Researcher: The site on our target, a helix-turn-helix DNA binding domain protein, mixes greasy helical patches with charges of both signs. How does a nanobody cover the former while accommodating the latter?

Target sequence: MARYTINHDEADARVLLMCAEMLKHLDLAGRGGVDVSASIAEVMARRDEVLRSRGIEPNGQGTCK

Starting nanobody: QVQLQESGGGLVQAGGSLRLSCAASGGIGSFDDMAWFRQAPGKAREFAAGIALSDGSTDYEDSVKGRFTISRDNAKNTMYLQMNSLKPEDTAVYYCAAIYLGLSLPGRNQVLYRYWGKGTQVTVSS

Modeller: It starts out relying mainly on its CDR3 loop. Numbering is sequential along each chain, not by antibody convention. All structures and effects here are computed, and none has experimental confirmation.

Researcher: The first round is Arg108Lys/Leu112Phe in CDR3. Arg108 lies against target Arg31 and hydrogen-bonds through its backbone to Asp27, while Leu112 packs on target Leu23, Asp27 and Ile40. How well does this variant bind?

Modeller: Probably far less well than the start, which remains the current lead. No reliable pose emerges. The ring may crowd the helices, or lysine may lack arginine's flat packing surface.

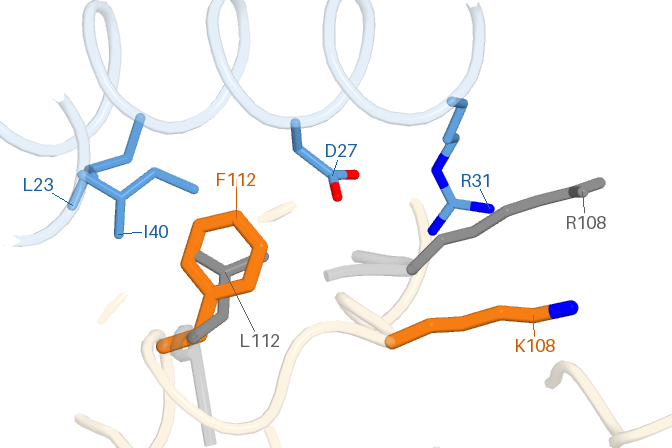
Arg108Lys/Leu112Phe near target Leu23, Asp27, Arg31 and Ile40, with old side chains gray, new ones orange and target residues blue. Each close-up shows one of several predicted models, with close polar atoms joined by dashes; the text goes by what most predictions agree on, which may be fewer bonds.

Researcher: Take Gly29Ser/Val111Asn. Gly29, in CDR1, has no steady contact, and Val111, in CDR3, rests on target Ile40. Would this impair recognition?

Modeller: No, predicted recognition stays steady, and the lead is unchanged. Ser29 makes no lasting contact, and Asn111 only grazes target Ser37, Ile40 and Met44. The pose shifts, with binder Leu103 replacing Leu101 on target Leu23, which may compensate.

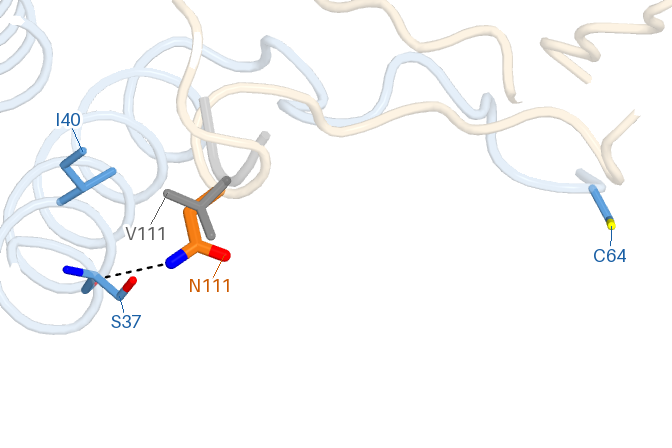
Val111Asn beside target Ser37, Ile40 and Cys64.

Researcher: Pro106Ile/Val111Asn also changes CDR3's Pro106, whose backbone hydrogen-bonds to target Arg31. Which way does affinity move?

Modeller: It is predicted to stay put, so neither mutation is kept. In a shifted pose, Ile106 retains that bond, which needs no particular side chain. Asn111 packs on target Ile40 and hydrogen-bonds to Ser37's backbone, suggesting this position accepts polarity.

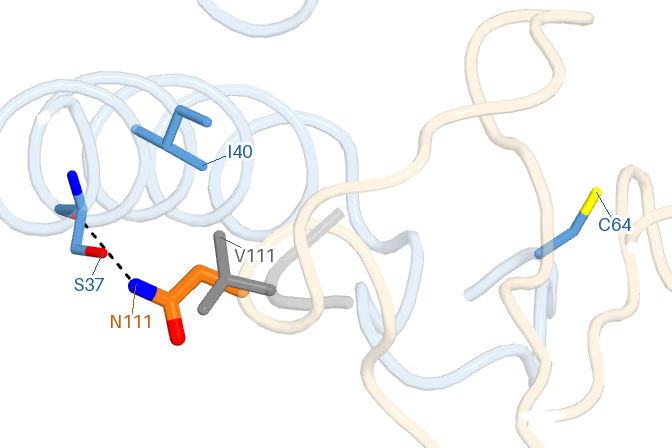
Val111Asn with target Ser37, Ile40 and Cys64.

Researcher: In Ile28Met/Asn109Pro, CDR1's Ile28 has no steady contact. CDR3's Asn109 bonds to target Asp27 through backbone and side chain, and packs on Ile40. How does binding fare?

Modeller: Probably much worse, with no dependable pose. Proline has neither a backbone NH nor a side-chain amide to offer Asp27, making it the likelier cause.

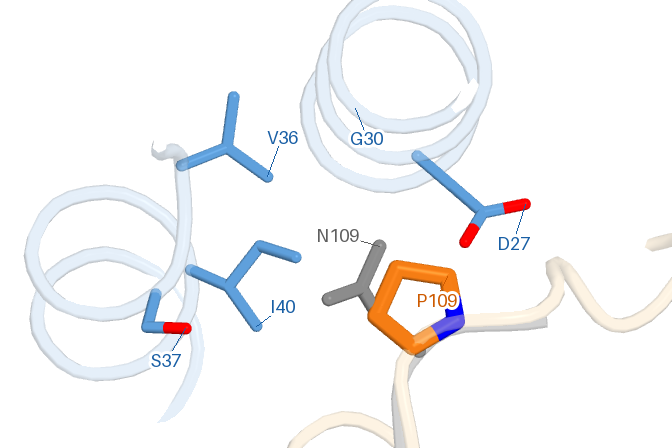
Asn109Pro, overlaid on the earlier pose, near target Asp27, Gly30, Val36, Ser37 and Ile40.

Researcher: Leu103Gln/Arg108Glu changes CDR3's Leu103, which packs on target Lys24, and Arg108, beside target Arg31. Is it true that recognition suffers?

Modeller: True, and severely in the prediction, which settles on no pose. Glutamate might complement Arg31, but it also brings negative charge near target Asp27, and glutamine gives up hydrophobic surface. Either could be responsible.

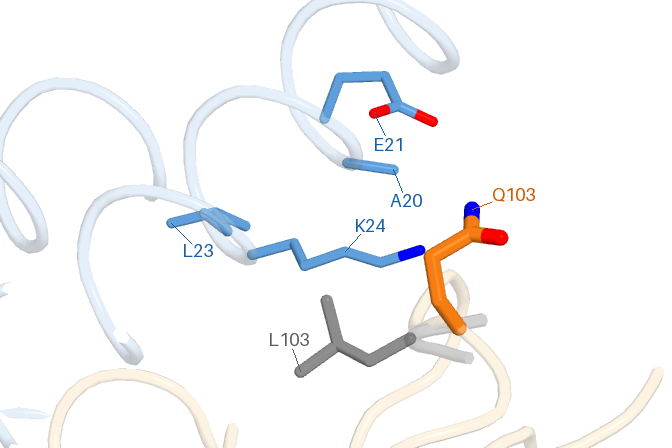
Leu103Gln near target Ala20, Glu21, Leu23 and Lys24.

Researcher: With Ser30Asp/Gly107Phe, CDR1's Ser30 has no steady contact, and CDR3's Gly107 just brushes target Asp27 and Arg31. Where does affinity go?

Modeller: Downward in the prediction, and the pose is uncertain. The loop may need glycine's small size or flexibility there, though the added CDR1 charge could also matter.

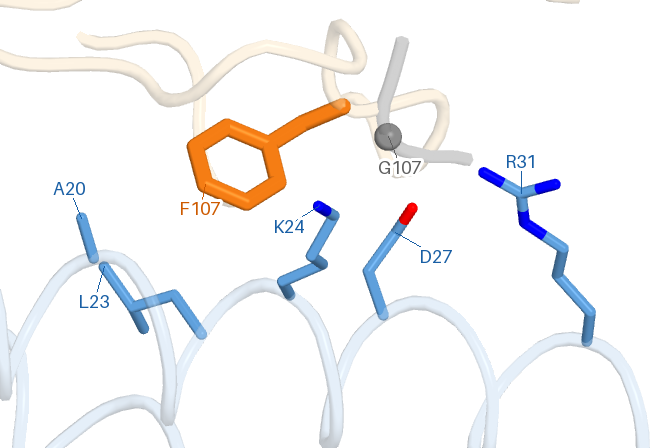
Gly107Phe near target Ala20, Leu23, Lys24, Asp27 and Arg31.

Researcher: Ser104Val/Arg108Lys alters CDR3's Ser104, which hydrogen-bonds to target Lys24, and Arg108, at target Asp27 and Arg31. How well does it bind?

Modeller: Probably far less well, with no trustworthy pose. Valine lacks serine's hydroxyl. Arg108 has now changed in three sharply weaker predictions, so charge alone may not substitute for arginine, although it never changes by itself.

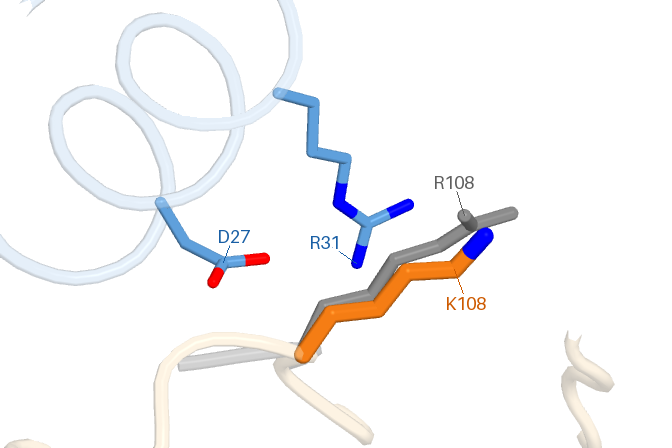
Arg108Lys beside target Asp27 and Arg31.

Researcher: Consider Leu101Gly/Val111Lys. CDR3's Leu101 covers target Ala20 and Leu23, and Val111 touches target Ile40. Is recognition impaired?

Modeller: No, it is predicted to hold steady, so the start still leads. Gly101 makes a backbone bond to target Arg47, and Lys111 packs on Ile40, presumably through its hydrocarbon stem. Binder Leu103 moves onto target Leu23 and binder Leu105 onto Lys24, apparently making up for the missing leucine.

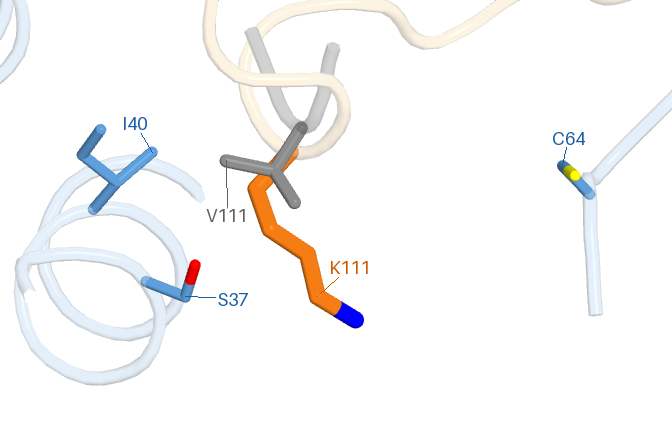
Val111Lys beside target Ser37, Ile40 and Cys64.

Researcher: Leu101Tyr/Leu112Asn replaces both binder leucines on target Leu23. Which direction does affinity take?

Modeller: Steeply downward, the prediction says, without a credible pose. Asparagine probably covers target Leu23 and Ile40 poorly. Position 101 has tolerated losing its side chain, but a bulky tyrosine could still interfere.

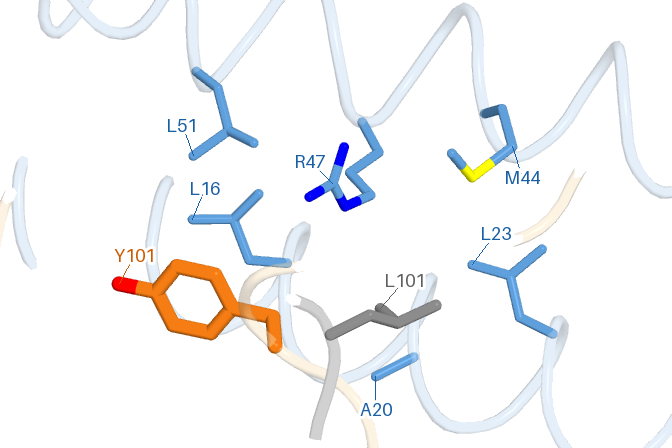
Leu101Tyr near target Leu16, Ala20, Leu23, Met44, Arg47 and Leu51.

Researcher: In Tyr100Arg/Leu112Ile, CDR3's Tyr100 has a backbone bond to target Arg47, and Leu112 sits on target Leu23, Asp27 and Ile40. How is binding afterwards?

Modeller: Probably weaker. The pose shifts and Arg100 keeps the backbone bond, but Ile112 loses target Leu23 and only skims Asp27, Ile40 and Met44. Branching nearer the backbone may spoil the fit, and a positive charge near Arg47 may cost something too.

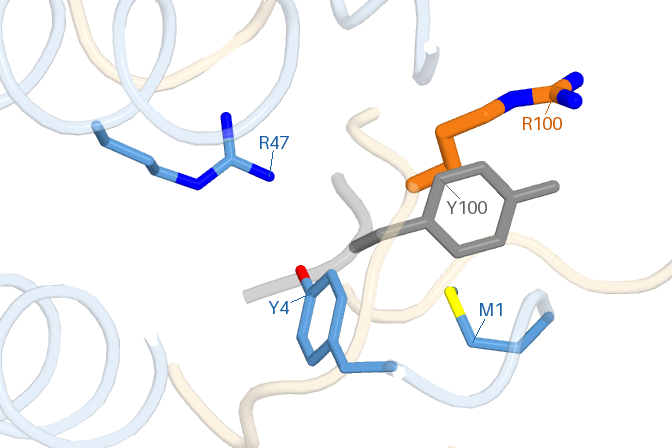
Tyr100Arg with target Met1, Tyr4 and Arg47.

Researcher: Asp32Lys/Leu112Val changes CDR1's Asp32, which has no steady contact, and that same leucine. Would recognition be harmed?

Modeller: Yes, greatly, by prediction, and no pose is convincing. Valine may be too short to reach target Leu23. The charge reversal could contribute, but every Leu112 replacement so far accompanies a loss.

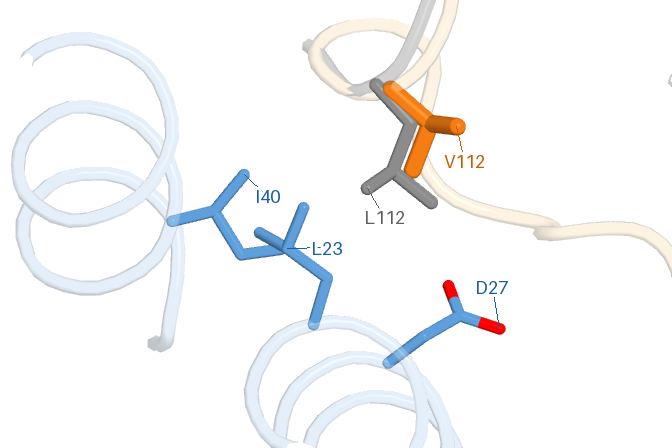
Leu112Val, overlaid on the earlier pose, near target Leu23, Asp27 and Ile40.

Researcher: Pro106Val/Val111Leu revisits the binder's backbone bond to target Arg31 and its packing on Ile40. Which way does affinity move?

Modeller: Upward in the prediction, making this the current lead. Val106 keeps the bond, and Leu111 packs on target Ser37 as well as Ile40. Binder Leu101 leaves target Ala20 and Leu23, while binder Leu103 moves to Ala20 and Leu105 to Lys24. Similar shifts appear earlier without benefit, so leucine's longer reach may matter, though neither mutation is isolated.

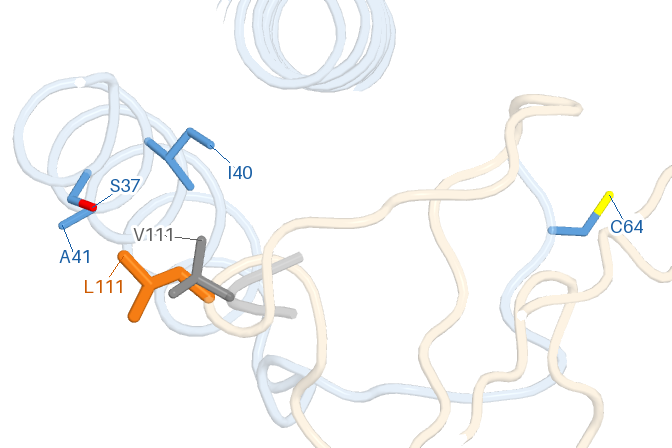
Val111Leu beside target Ser37, Ile40, Ala41 and Cys64.

Researcher: On that lead comes Gly29Tyr/Arg114Val. Gly29 grazes target Gln61. CDR3's Arg114 packs on target Met44 and Asn59 and forms a salt bridge with Asp48, close to the like-charged Arg47. How well does it bind?

Modeller: Probably far less well, with no reliable pose. Valine can pair with neither target charge, and tyrosine may crowd CDR1.

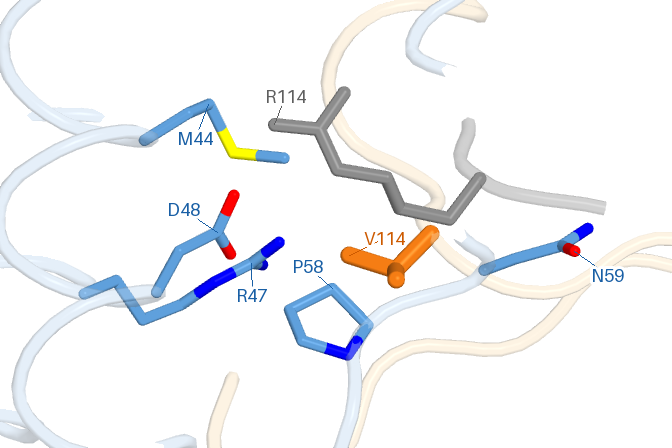
Arg114Val near target Met44, Arg47, Asp48, Pro58 and Asn59.

Researcher: For Phe31Ser/Ile99Met, CDR1's Phe31 has no steady contact, and Ile99, at the base of CDR3, hardly touches target Arg47. Does recognition deteriorate?

Modeller: No, it is predicted to improve, and this becomes the current lead. Neither new residue makes steady contact, so the effect seems indirect. In the shifted pose, binder Tyr100 packs on target Leu51 and Ile56, and binder Leu103 on Leu23. That added hydrophobic cover may outweigh binder Tyr115's lost hydrogen bond to the backbone of target Asn59.

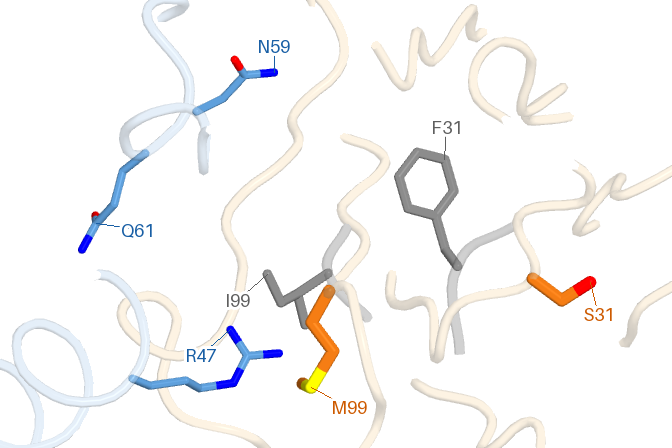
Phe31Ser/Ile99Met with target Arg47, Asn59 and Gln61.

Researcher: What of Leu101Gly/Gly107Pro? Leu101 now has a backbone bond to target Arg47, and Gly107 lightly touches target Asp27 and Arg31. Where does affinity head?

Modeller: Downward, as modelled. Gly101 scarcely meets Arg47, Pro107 adds no contact, and binder Leu112 loses its packing on target Asp27. Leu101Gly was tolerated earlier, so suspicion falls on proline stiffening the loop, although the lead has since changed.

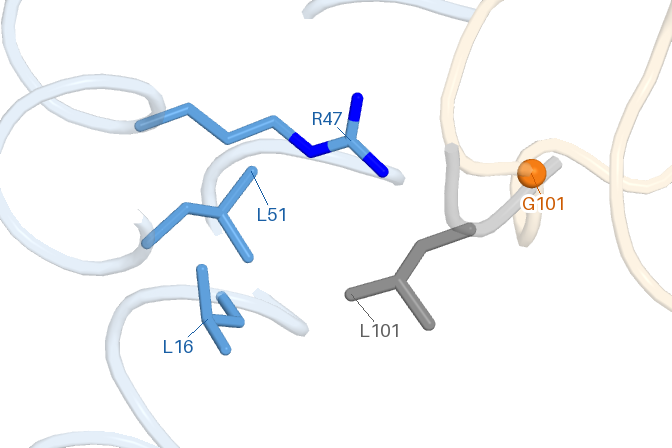
Leu101Gly near target Leu16, Arg47 and Leu51.

Researcher: Tyr100Ser/Gly107Ile changes that glycine along with Tyr100, which bonds to target Arg47 and packs on Leu51 and Ile56. How does it bind?

Modeller: Probably much more weakly, and no pose is dependable. Serine is too small to replace the ring's packing, and isoleucine may crowd a spot where phenylalanine and proline also accompany losses.

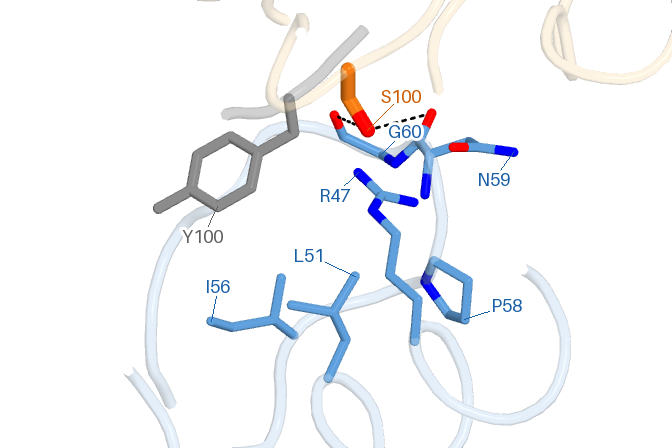
Tyr100Ser near target Arg47, Leu51, Ile56, Pro58, Asn59 and Gly60.

Researcher: In Leu105Ile/Arg114Asp, CDR3's Leu105 packs on target Lys24 and Leu28. Arg114 lies on target Met44 and Asn59 and pairs with Asp48. Would this impair recognition?

Modeller: No, predicted recognition improves, and both mutations are kept. Ile105 retains the same contacts. Asp114 forms a salt bridge with target Arg47 and packs on Pro58, despite sitting near Asp48. These neighboring opposite charges seem to accept either sign at 114, an option valine lacks. Ile105 may still share the credit.

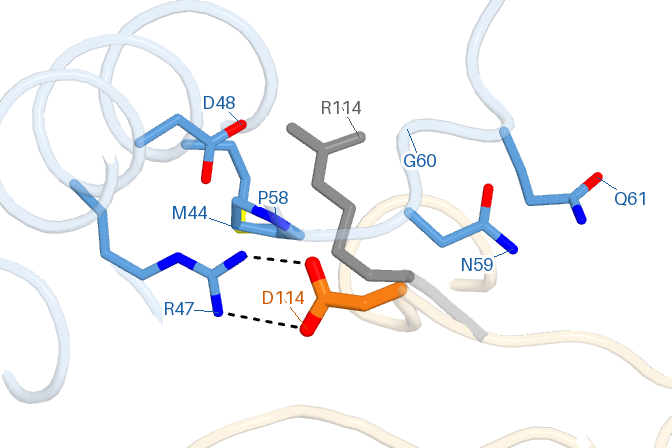
Arg114Asp near target Met44, Arg47, Asp48, Pro58, Asn59, Gly60 and Gln61.

Researcher: Which design is best overall?

Modeller: That one, carrying Phe31Ser/Ile99Met/Leu105Ile/Pro106Val/Val111Leu/Arg114Asp. It is predicted to bind far better than the start, with moderate confidence in its interface.

Final nanobody: QVQLQESGGGLVQAGGSLRLSCAASGGIGSSDDMAWFRQAPGKAREFAAGIALSDGSTDYEDSVKGRFTISRDNAKNTMYLQMNSLKPEDTAVYYCAAMYLGLSIVGRNQLLYDYWGKGTQVTVSS

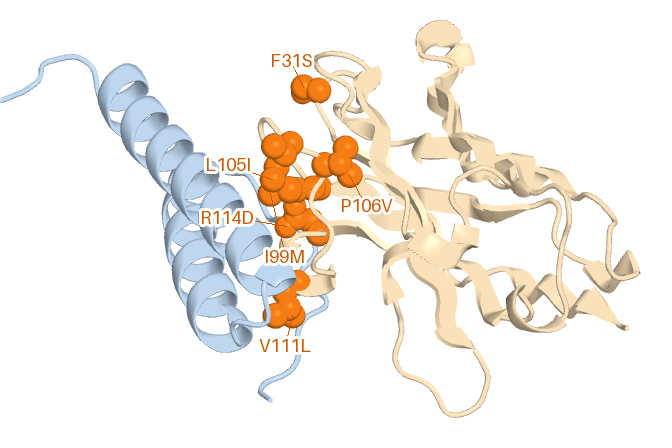
The final complex, target pale blue and binder pale orange, with side chains that differ from the start as orange spheres.

Researcher: What does this target want from a binder?

Modeller: The predictions favor hydrophobic CDR3 side chains along its helices: Leu103 on target Ala20 and Leu23, Ile105 on Lys24 and Leu28, Leu112 on Leu23 and Asp27, and Tyr100 on Leu51 and Ile56. Binder position 111 tolerates polarity, though the best design has leucine against target Ser37.

They also favor backbone hydrogen bonds from binder 100 to target Arg47, 106 to Arg31, and Arg108 and Asn109 to Asp27. Acidic side chains meet the target's arginines, with CDR2's Asp59 at Arg31 and CDR3's Asp114 at Arg47.

In the binder, they argue against replacing Gly107, Arg108 or Leu112, putting proline at 109, shrinking Tyr100, or placing valine at 114. Since every mutation comes paired, each of those warnings remains an inference.